The target is a vitamin B12-binding protein from Comamonadaceae.

Target sequence: MPPEQGAERAWREIEAGVEAARQSMPAHAKGARVYFEVSRGPYAAGEQSFMGEILTRLGARNVVPAALGPFPRLNPEFVVRANPDVIMIGNRSMQDAVTYPGWNTLKAVRENRVCAFDVVESDVLVRPGPRMAESARIMARCLADKAP

Starting minibinder sequence: MTEEELKKLSALEKFKVFLEKYPPGTLDPDEYDEIAMAAMILGKPGVSEEENKKFRERLRAYGLLDN

Predicted complex (target, then binder):
């Protein structure tokens, strides 16, 4: 396939995959308030990050204010105050996912509305590029499974 | 394109522009990741001017920003 035609096909496949993930979203998950932690710090994926743009496309709401930029470092107490419906955490085993002080008071933690993404999934999620449709599917699956 | 034009694009639109310039298989994956990330972050809140300078240099070197 000539490179020019390969680029158009690749784009169409990615766009179709992101759209399919959006269309797969169950009604209960639309409007879910999400906190996405990309790494300890904690560093979050805000609305201006590409992960945040995908979450918005899926119908979720980001709890991190847009003004803080794409990957702000937050105080863990921020998450307690934000009280998200769903917590997404990258590069973390499930046993380590919710170890910050005060997080045991979060309804999402008590009700196990947490997705801990392993290294392989996290590598897909944090890289802008040809696997964006896969990223959308991973996040959509989390929302479908974990949103109230 | 200009920096202003690039910053108006969504992440998916930026990726479309990137694919048109560098179709799948035409860049080393690590190079792809670096310039794609630079395009996604350039000019956003919380990014230092020193970092933005490096991102602009990288994007210009790959023909994604005007000189």

All structures here are predicted, and every change in binding is computed from them rather than measured.

## Variant 1: K16M and M37F

Problem. Binder K16, in helix 2, lies against target W11, and binder M37, in helix 3, meets target P128. Is the pair K16M and M37F harmful or helpful?

Solution. Harmful, according to the prediction, so the starting design stays. The variant cannot be placed reliably on the target, leaving its contacts unknown and neither replacement singled out.

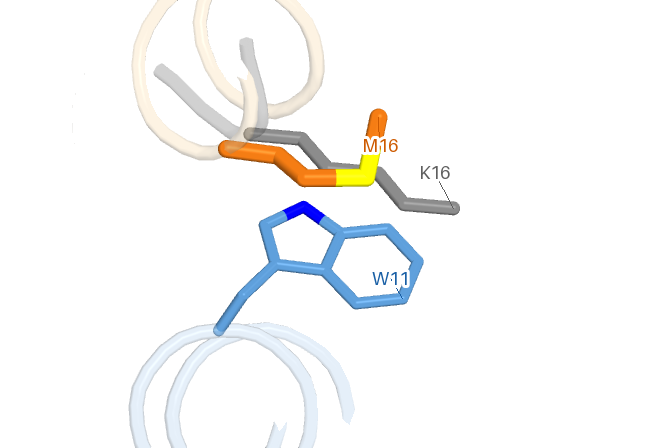
K16M beside target W11, with the old side chain gray, the new one orange and target residues blue, as in all close-ups. The close-ups each come from a single predicted structure, whose polar contacts are dashed; only those that persist from model to model count as bonds in the text.

## Variant 2: F55H

Problem. Binder F55, in helix 4, makes no lasting contact with the target. Is F55H good or bad for binding?

Solution. Neither good nor bad, as modelled, and F55 is retained. Histidine also stays clear of the target, which probably explains the indifference.

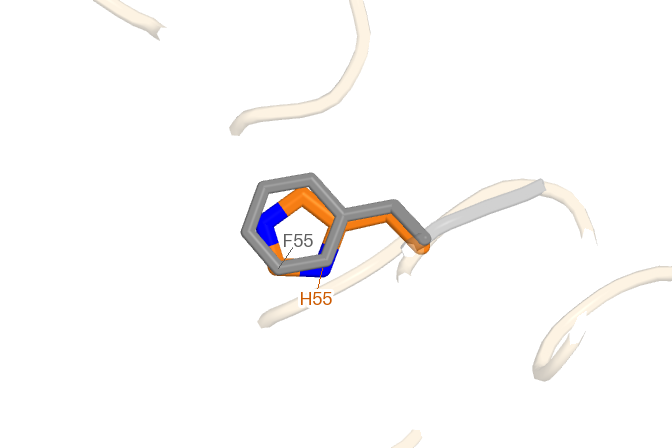
F55H, with no target residue near enough to draw.

## Variant 3: L19I

Problem. Binder L19, in helix 2, rests on target A10 and W11. What is the expected binding outcome of L19I?

Solution. Binding is predicted to be about unchanged, so L19 stays. Isoleucine touches the same residues, while binder A11 adds packing against target E53. This patch seems to accept either branching pattern in a hydrophobic side chain of this size.

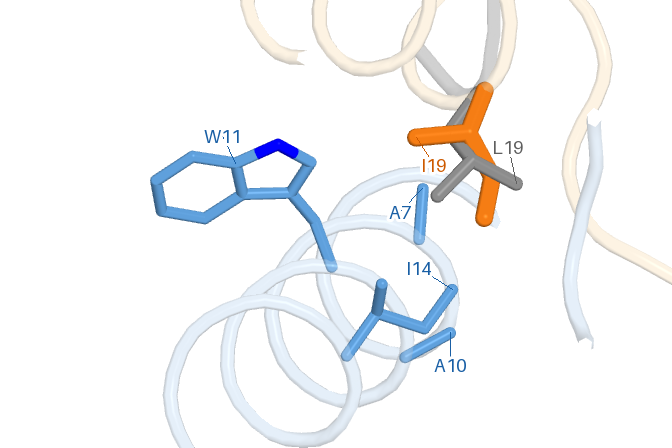
L19I among target A7, A10, W11 and I14.

## Variant 4: K16F

Problem. Binder K16 lies along the ring of target W11. Would K16F tighten or loosen the grip on the target?

Solution. Loosen it, the model predicts, and the replacement is dropped. Phenylalanine touches target E8 as well as W11, but binder P23 loses target A7. Lysine offers both a hydrocarbon stem and a positive tip, and losing that charge near acidic E8 may cost more than a ring returns.

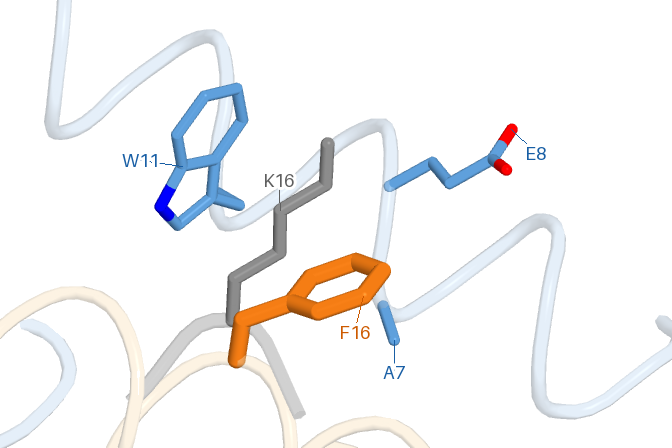
K16F with target A7, E8 and W11.

## Variant 5: K16R

Problem. The same binder lysine, next to target W11, now becomes arginine. Would K16R help or hurt the interaction?

Solution. Neither, really: predicted binding is about the same, and K16 remains. Arginine preserves the contact with target W11. Set beside K16F, this suggests that a long, positively charged side chain suits the position.

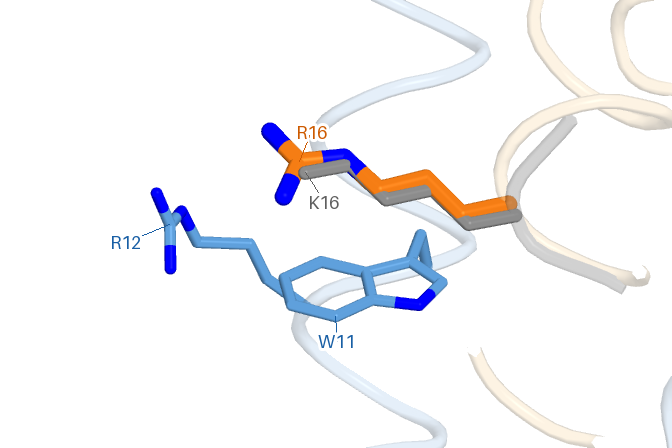
K16R near target W11 and R12.

## Variant 6: K16D and P24T

Problem. Binder K16 contacts target W11, and P24, in a binder loop, contacts target A10. State whether K16D with P24T is favourable or unfavourable for binding.

Solution. Strongly unfavourable in the prediction, so neither is kept. No dependable bound arrangement emerges. Aspartate shortens the side chain and reverses its charge, while threonine may relax a loop that proline stiffens. Either or both could be responsible.

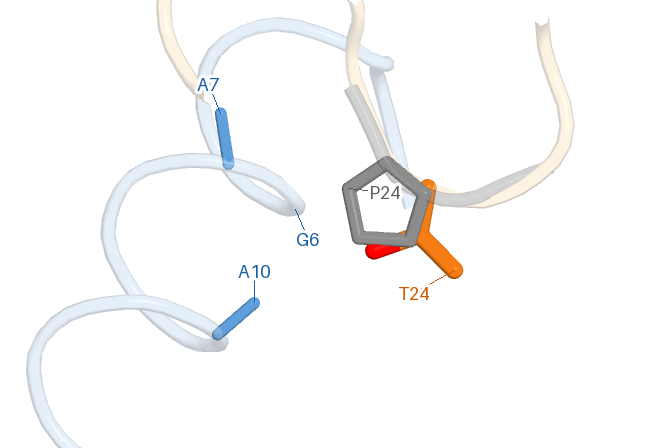
P24T with target G6, A7 and A10, the variant superimposed on the earlier design's pose.

## Variant 7: P45A

Problem. Binder loop residue P45 sits against target Q48 and G69. Is P45A harmful or helpful?

Solution. Neither, apparently, as computed binding hardly moves, and P45 stays. Alanine only grazes target Q48 and the stretch from A67 to P70. The closer fit of proline therefore seems to contribute little.

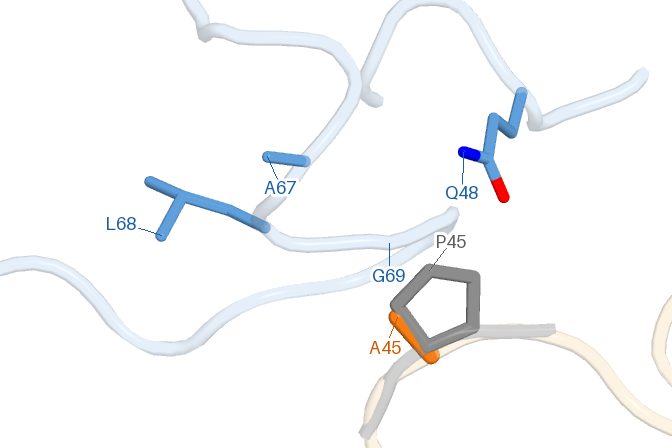
P45A beside target Q48, A67, L68 and G69.

## Variant 8: A11Y and K16A

Problem. In helix 2, binder A11 touches target F50 and hydrogen-bonds through its backbone to target E53, while binder K16 meets target W11. Good or bad for binding: A11Y with K16A?

Solution. Bad, by the calculation, and both are discarded. Tyrosine keeps the contacts of A11, adds packing with target E53, P128 and M132, and hydrogen-bonds to the P128 backbone. Binder A16 still touches target W11, and binder M40 gains target S49 and F71. However, binder P23 loses target P3 and A7, and binder M37 loses target P128. The bulky ring may shift the binder, or the missing charge may matter. New contacts alone do not ensure improvement.

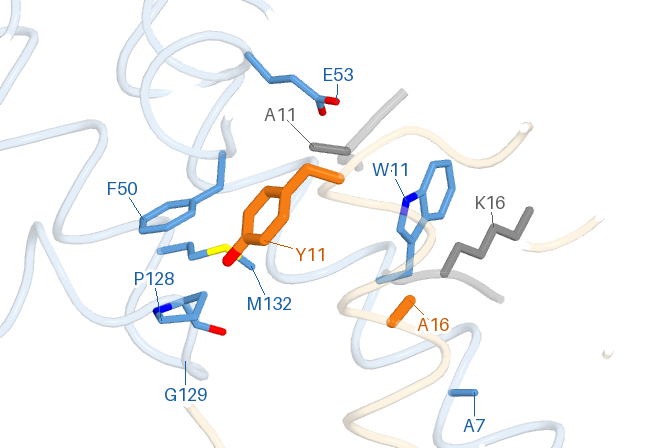
A11Y and K16A with target A7, W11, F50, E53, P128, G129 and M132.

## Variant 9: F15R

Problem. Binder F15, in helix 2, nestles among target I14, G129, P130 and M132. What is the expected binding outcome of F15R?

Solution. Diminished binding is predicted, so F15 stays. The variant's position on the target is uncertain. A likely reason is that this largely nonpolar pocket cannot compensate a charged group for the water it must shed.

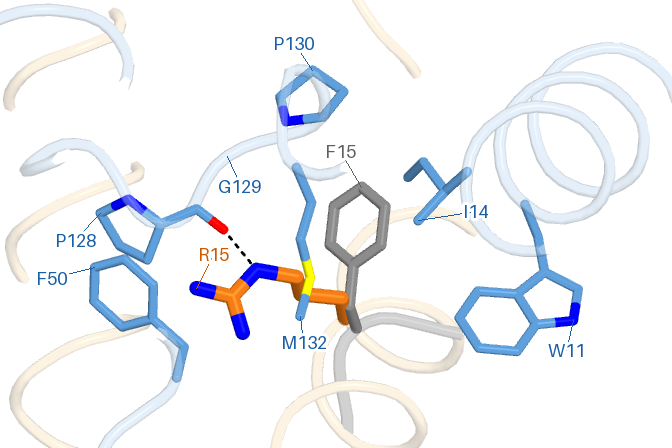
F15R amid target W11, I14, F50, P128, G129, P130 and M132.

## Variant 10: S10Q and F15W

Problem. Binder loop residue S10 only brushes target E53, while binder F15 occupies the pocket formed by target I14, G129, P130 and M132. Would S10Q with F15W tighten or loosen the grip?

Solution. Loosen it greatly, as modelled, and the starting design stands. There is no trustworthy complex from which to read contacts. Tryptophan may be too large for the pocket, but glutamine could also fit poorly just ahead of helix 2.

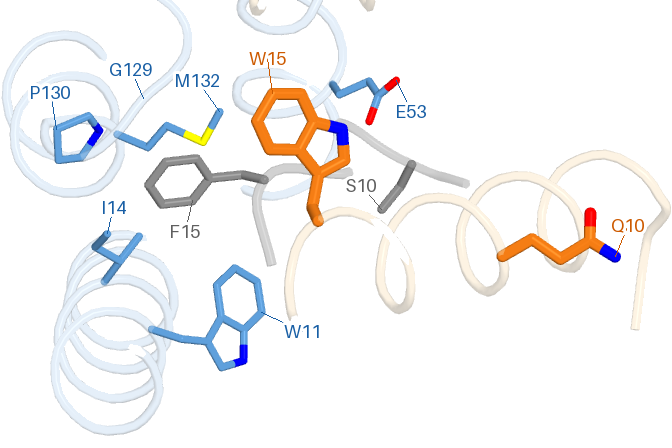
F15W and S10Q with target W11, I14, E53, G129, P130 and M132, the variant overlaid on the earlier design's pose.

## Variant 11: A11S and D33E

Problem. Binder A11 contacts target F50 and makes a backbone hydrogen bond to target E53. Binder D33, in helix 3, lies against target R127 and forms a salt bridge with it. Would A11S with D33E help or hurt the interaction?

Solution. Help, the prediction says, and this becomes the best design so far. Serine keeps alanine's contacts and adds a hydrogen bond to target E53. Glutamate keeps the packing and salt bridge with target R127 and also reaches P128. Both plausibly extend existing interactions with little added bulk, though the credit cannot be divided.

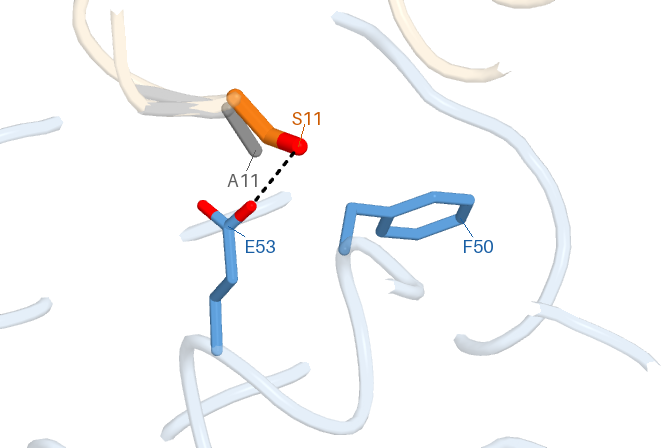
A11S next to target F50 and E53.

## Variant 12: F15Y

Problem. In the design now carrying S11 and E33, binder F15 contacts target I14, G129, P130 and M132. State whether F15Y is favourable or unfavourable for binding.

Solution. Favourable, as computed, so Y15 is carried forward. Tyrosine retains target I14, G129 and M132 but not P130. Binder D30 loses a salt bridge to target R127, and binder E33 loses target P128, so the contacts do not explain the gain. Unlike arginine or tryptophan, tyrosine keeps a single aromatic ring, which may be the shape this pocket prefers.

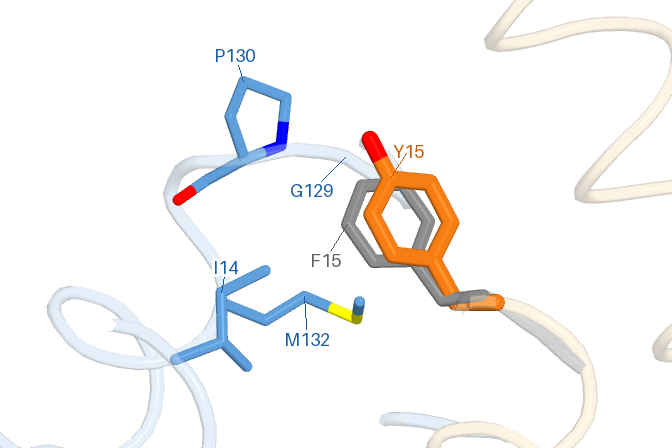
F15Y among target I14, G129, P130 and M132.

## Variant 13: S10H and G46F

Problem. Binder loop residues S10 and G46 make only glancing contact with target E53 and L68, respectively. Is S10H with G46F harmful or helpful?

Solution. Very harmful, going by the prediction, and neither is adopted. The model settles on no convincing placement. Serine can cap the start of a helix and glycine permits unusual backbone angles, so either larger residue might disturb the binder's own shape.

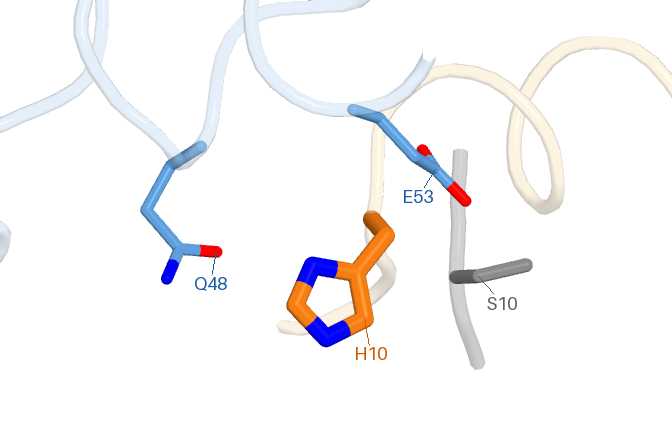
S10H near target Q48 and E53.

## Variant 14: I41N

Problem. Binder I41, in helix 3, presses against target P70 and F71. Good or bad for binding: I41N?

Solution. Bad for predicted binding, so I41 remains. Asparagine scarcely reaches either residue. The rings of proline and phenylalanine offer a nonpolar surface, which a polar amide probably covers less well than isoleucine does.

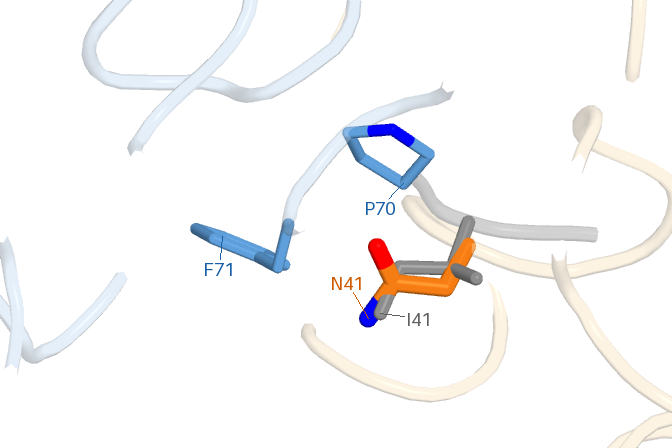
I41N facing target P70 and F71.

## Variant 15: Y32F

Problem. Binder Y32, in helix 3, has no consistent contact with the target. What is the expected binding outcome of Y32F?

Solution. Improved binding is predicted, and F32 joins the best design so far. Phenylalanine has no consistent target contact either. Elsewhere, binder Y15 gains target P128, and binder K44 loses its packing against target Q48. Removing the hydroxyl may change how the binder's helices settle, but no direct contact accounts for the result.

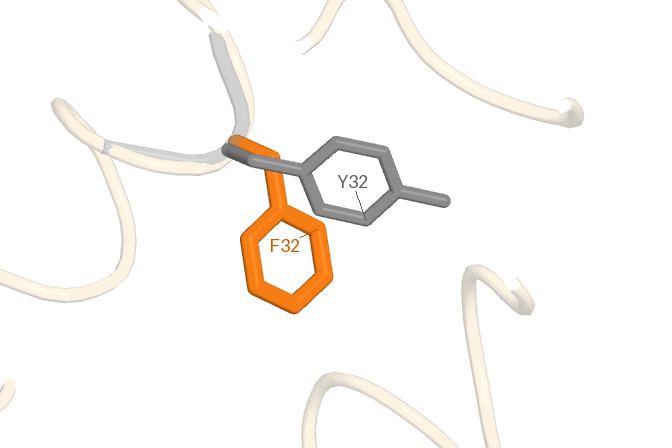
Y32F, with no target residue within drawing range.

## Variant 16: L12V and P23G

Problem. Binder L12, in helix 2, touches target W11, V18 and M132, and binder loop residue P23 touches target P3 and A7. Would L12V with P23G tighten or loosen the grip?

Solution. Loosen it sharply, in the model, so both are rejected. Valine retains only target W11, and glycine just skims target A7. Binder Y15 trades target P128 for P130, binder L19 and K44 pick up packing with target A7 and Q48 respectively, and binder P45 loses target A67. Both replacements remove nonpolar surface, a likely cause, though their separate costs are unknown.

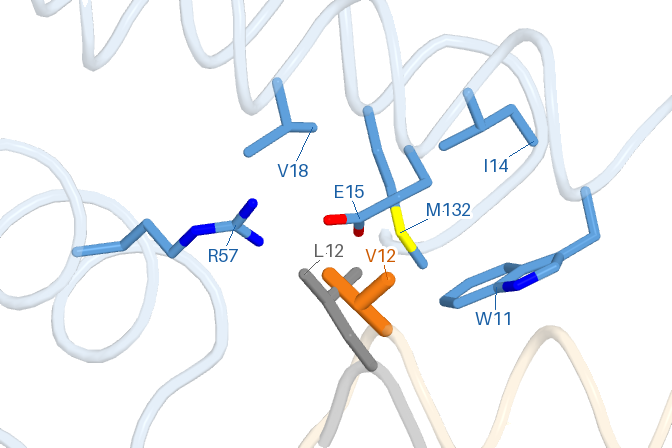
L12V with target W11, I14, E15, V18, R57 and M132.

## Variant 17: E33W

Problem. Binder E33 lies against target R127 and pairs with its positive charge. Would E33W help or hurt the interaction?

Solution. Hurt, and by a large predicted margin, so E33 is kept. Tryptophan touches target R127 and P128 but cannot form the salt bridge. Binder L12 also loses target W11, and binder M37 loses target F50. Aromatic bulk seems a poor substitute for the charge that aspartate and glutamate both supply.

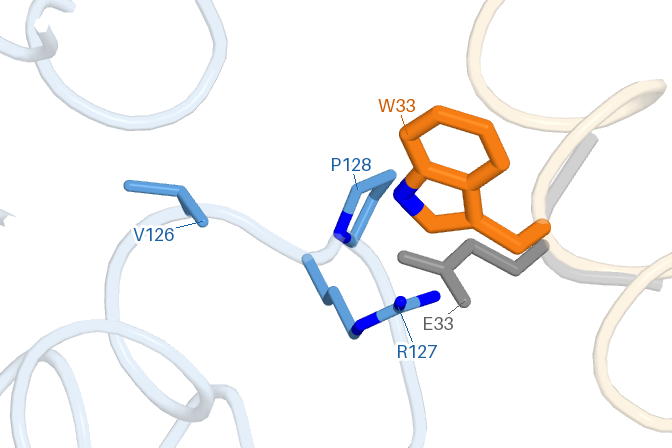
E33W beside target V126, R127 and P128.

## What the predictions favour

The best design overall carries A11S, F15Y, Y32F and D33E. It is predicted to bind far better than the starting design, and its interface is modelled with confidence.

Final sequence: MTEEELKKLSSLEKYKVFLEKYPPGTLDPDEFEEIAMAAMILGKPGVSEEENKKFRERLRAYGLLDN

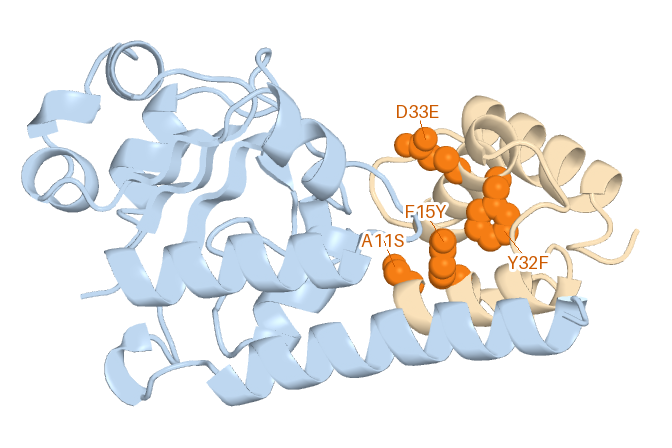
The whole final complex, with the target pale blue, the binder pale orange and the side chains that differ from the start as orange spheres.

The predictions favour a mostly nonpolar interface built on binder helices 2 and 3. On helix 2, position 15 suits a single aromatic ring, with tyrosine the best tried, against target I14, P128, G129 and M132. Binder L12, leucine or isoleucine at 19, and lysine or arginine at 16 gather around target W11. On helix 3, binder A36, M37, M40 and I41 together cover target F50, P70, F71 and P128. Between the helices, binder P23 and P24 meet the target's first helix.

Polar partners complete the modelled fit: an acidic residue at binder position 33 for target R127, serine at binder position 11 for target E53, and binder K44 for target E53 and the Q48 backbone. Away from direct contact, phenylalanine is preferred to tyrosine at binder position 32. Binder positions 45 and 55 tolerate the replacements tried.

The predictions argue against arginine at binder position 15, phenylalanine at 16, tryptophan at 33 and asparagine at 41. Less certainly, because the evidence comes from paired replacements, they also discourage shortening binder L12, removing the prolines at 23 and 24, enlarging the ring at 15, or putting bulky side chains at 10, 11 and 46.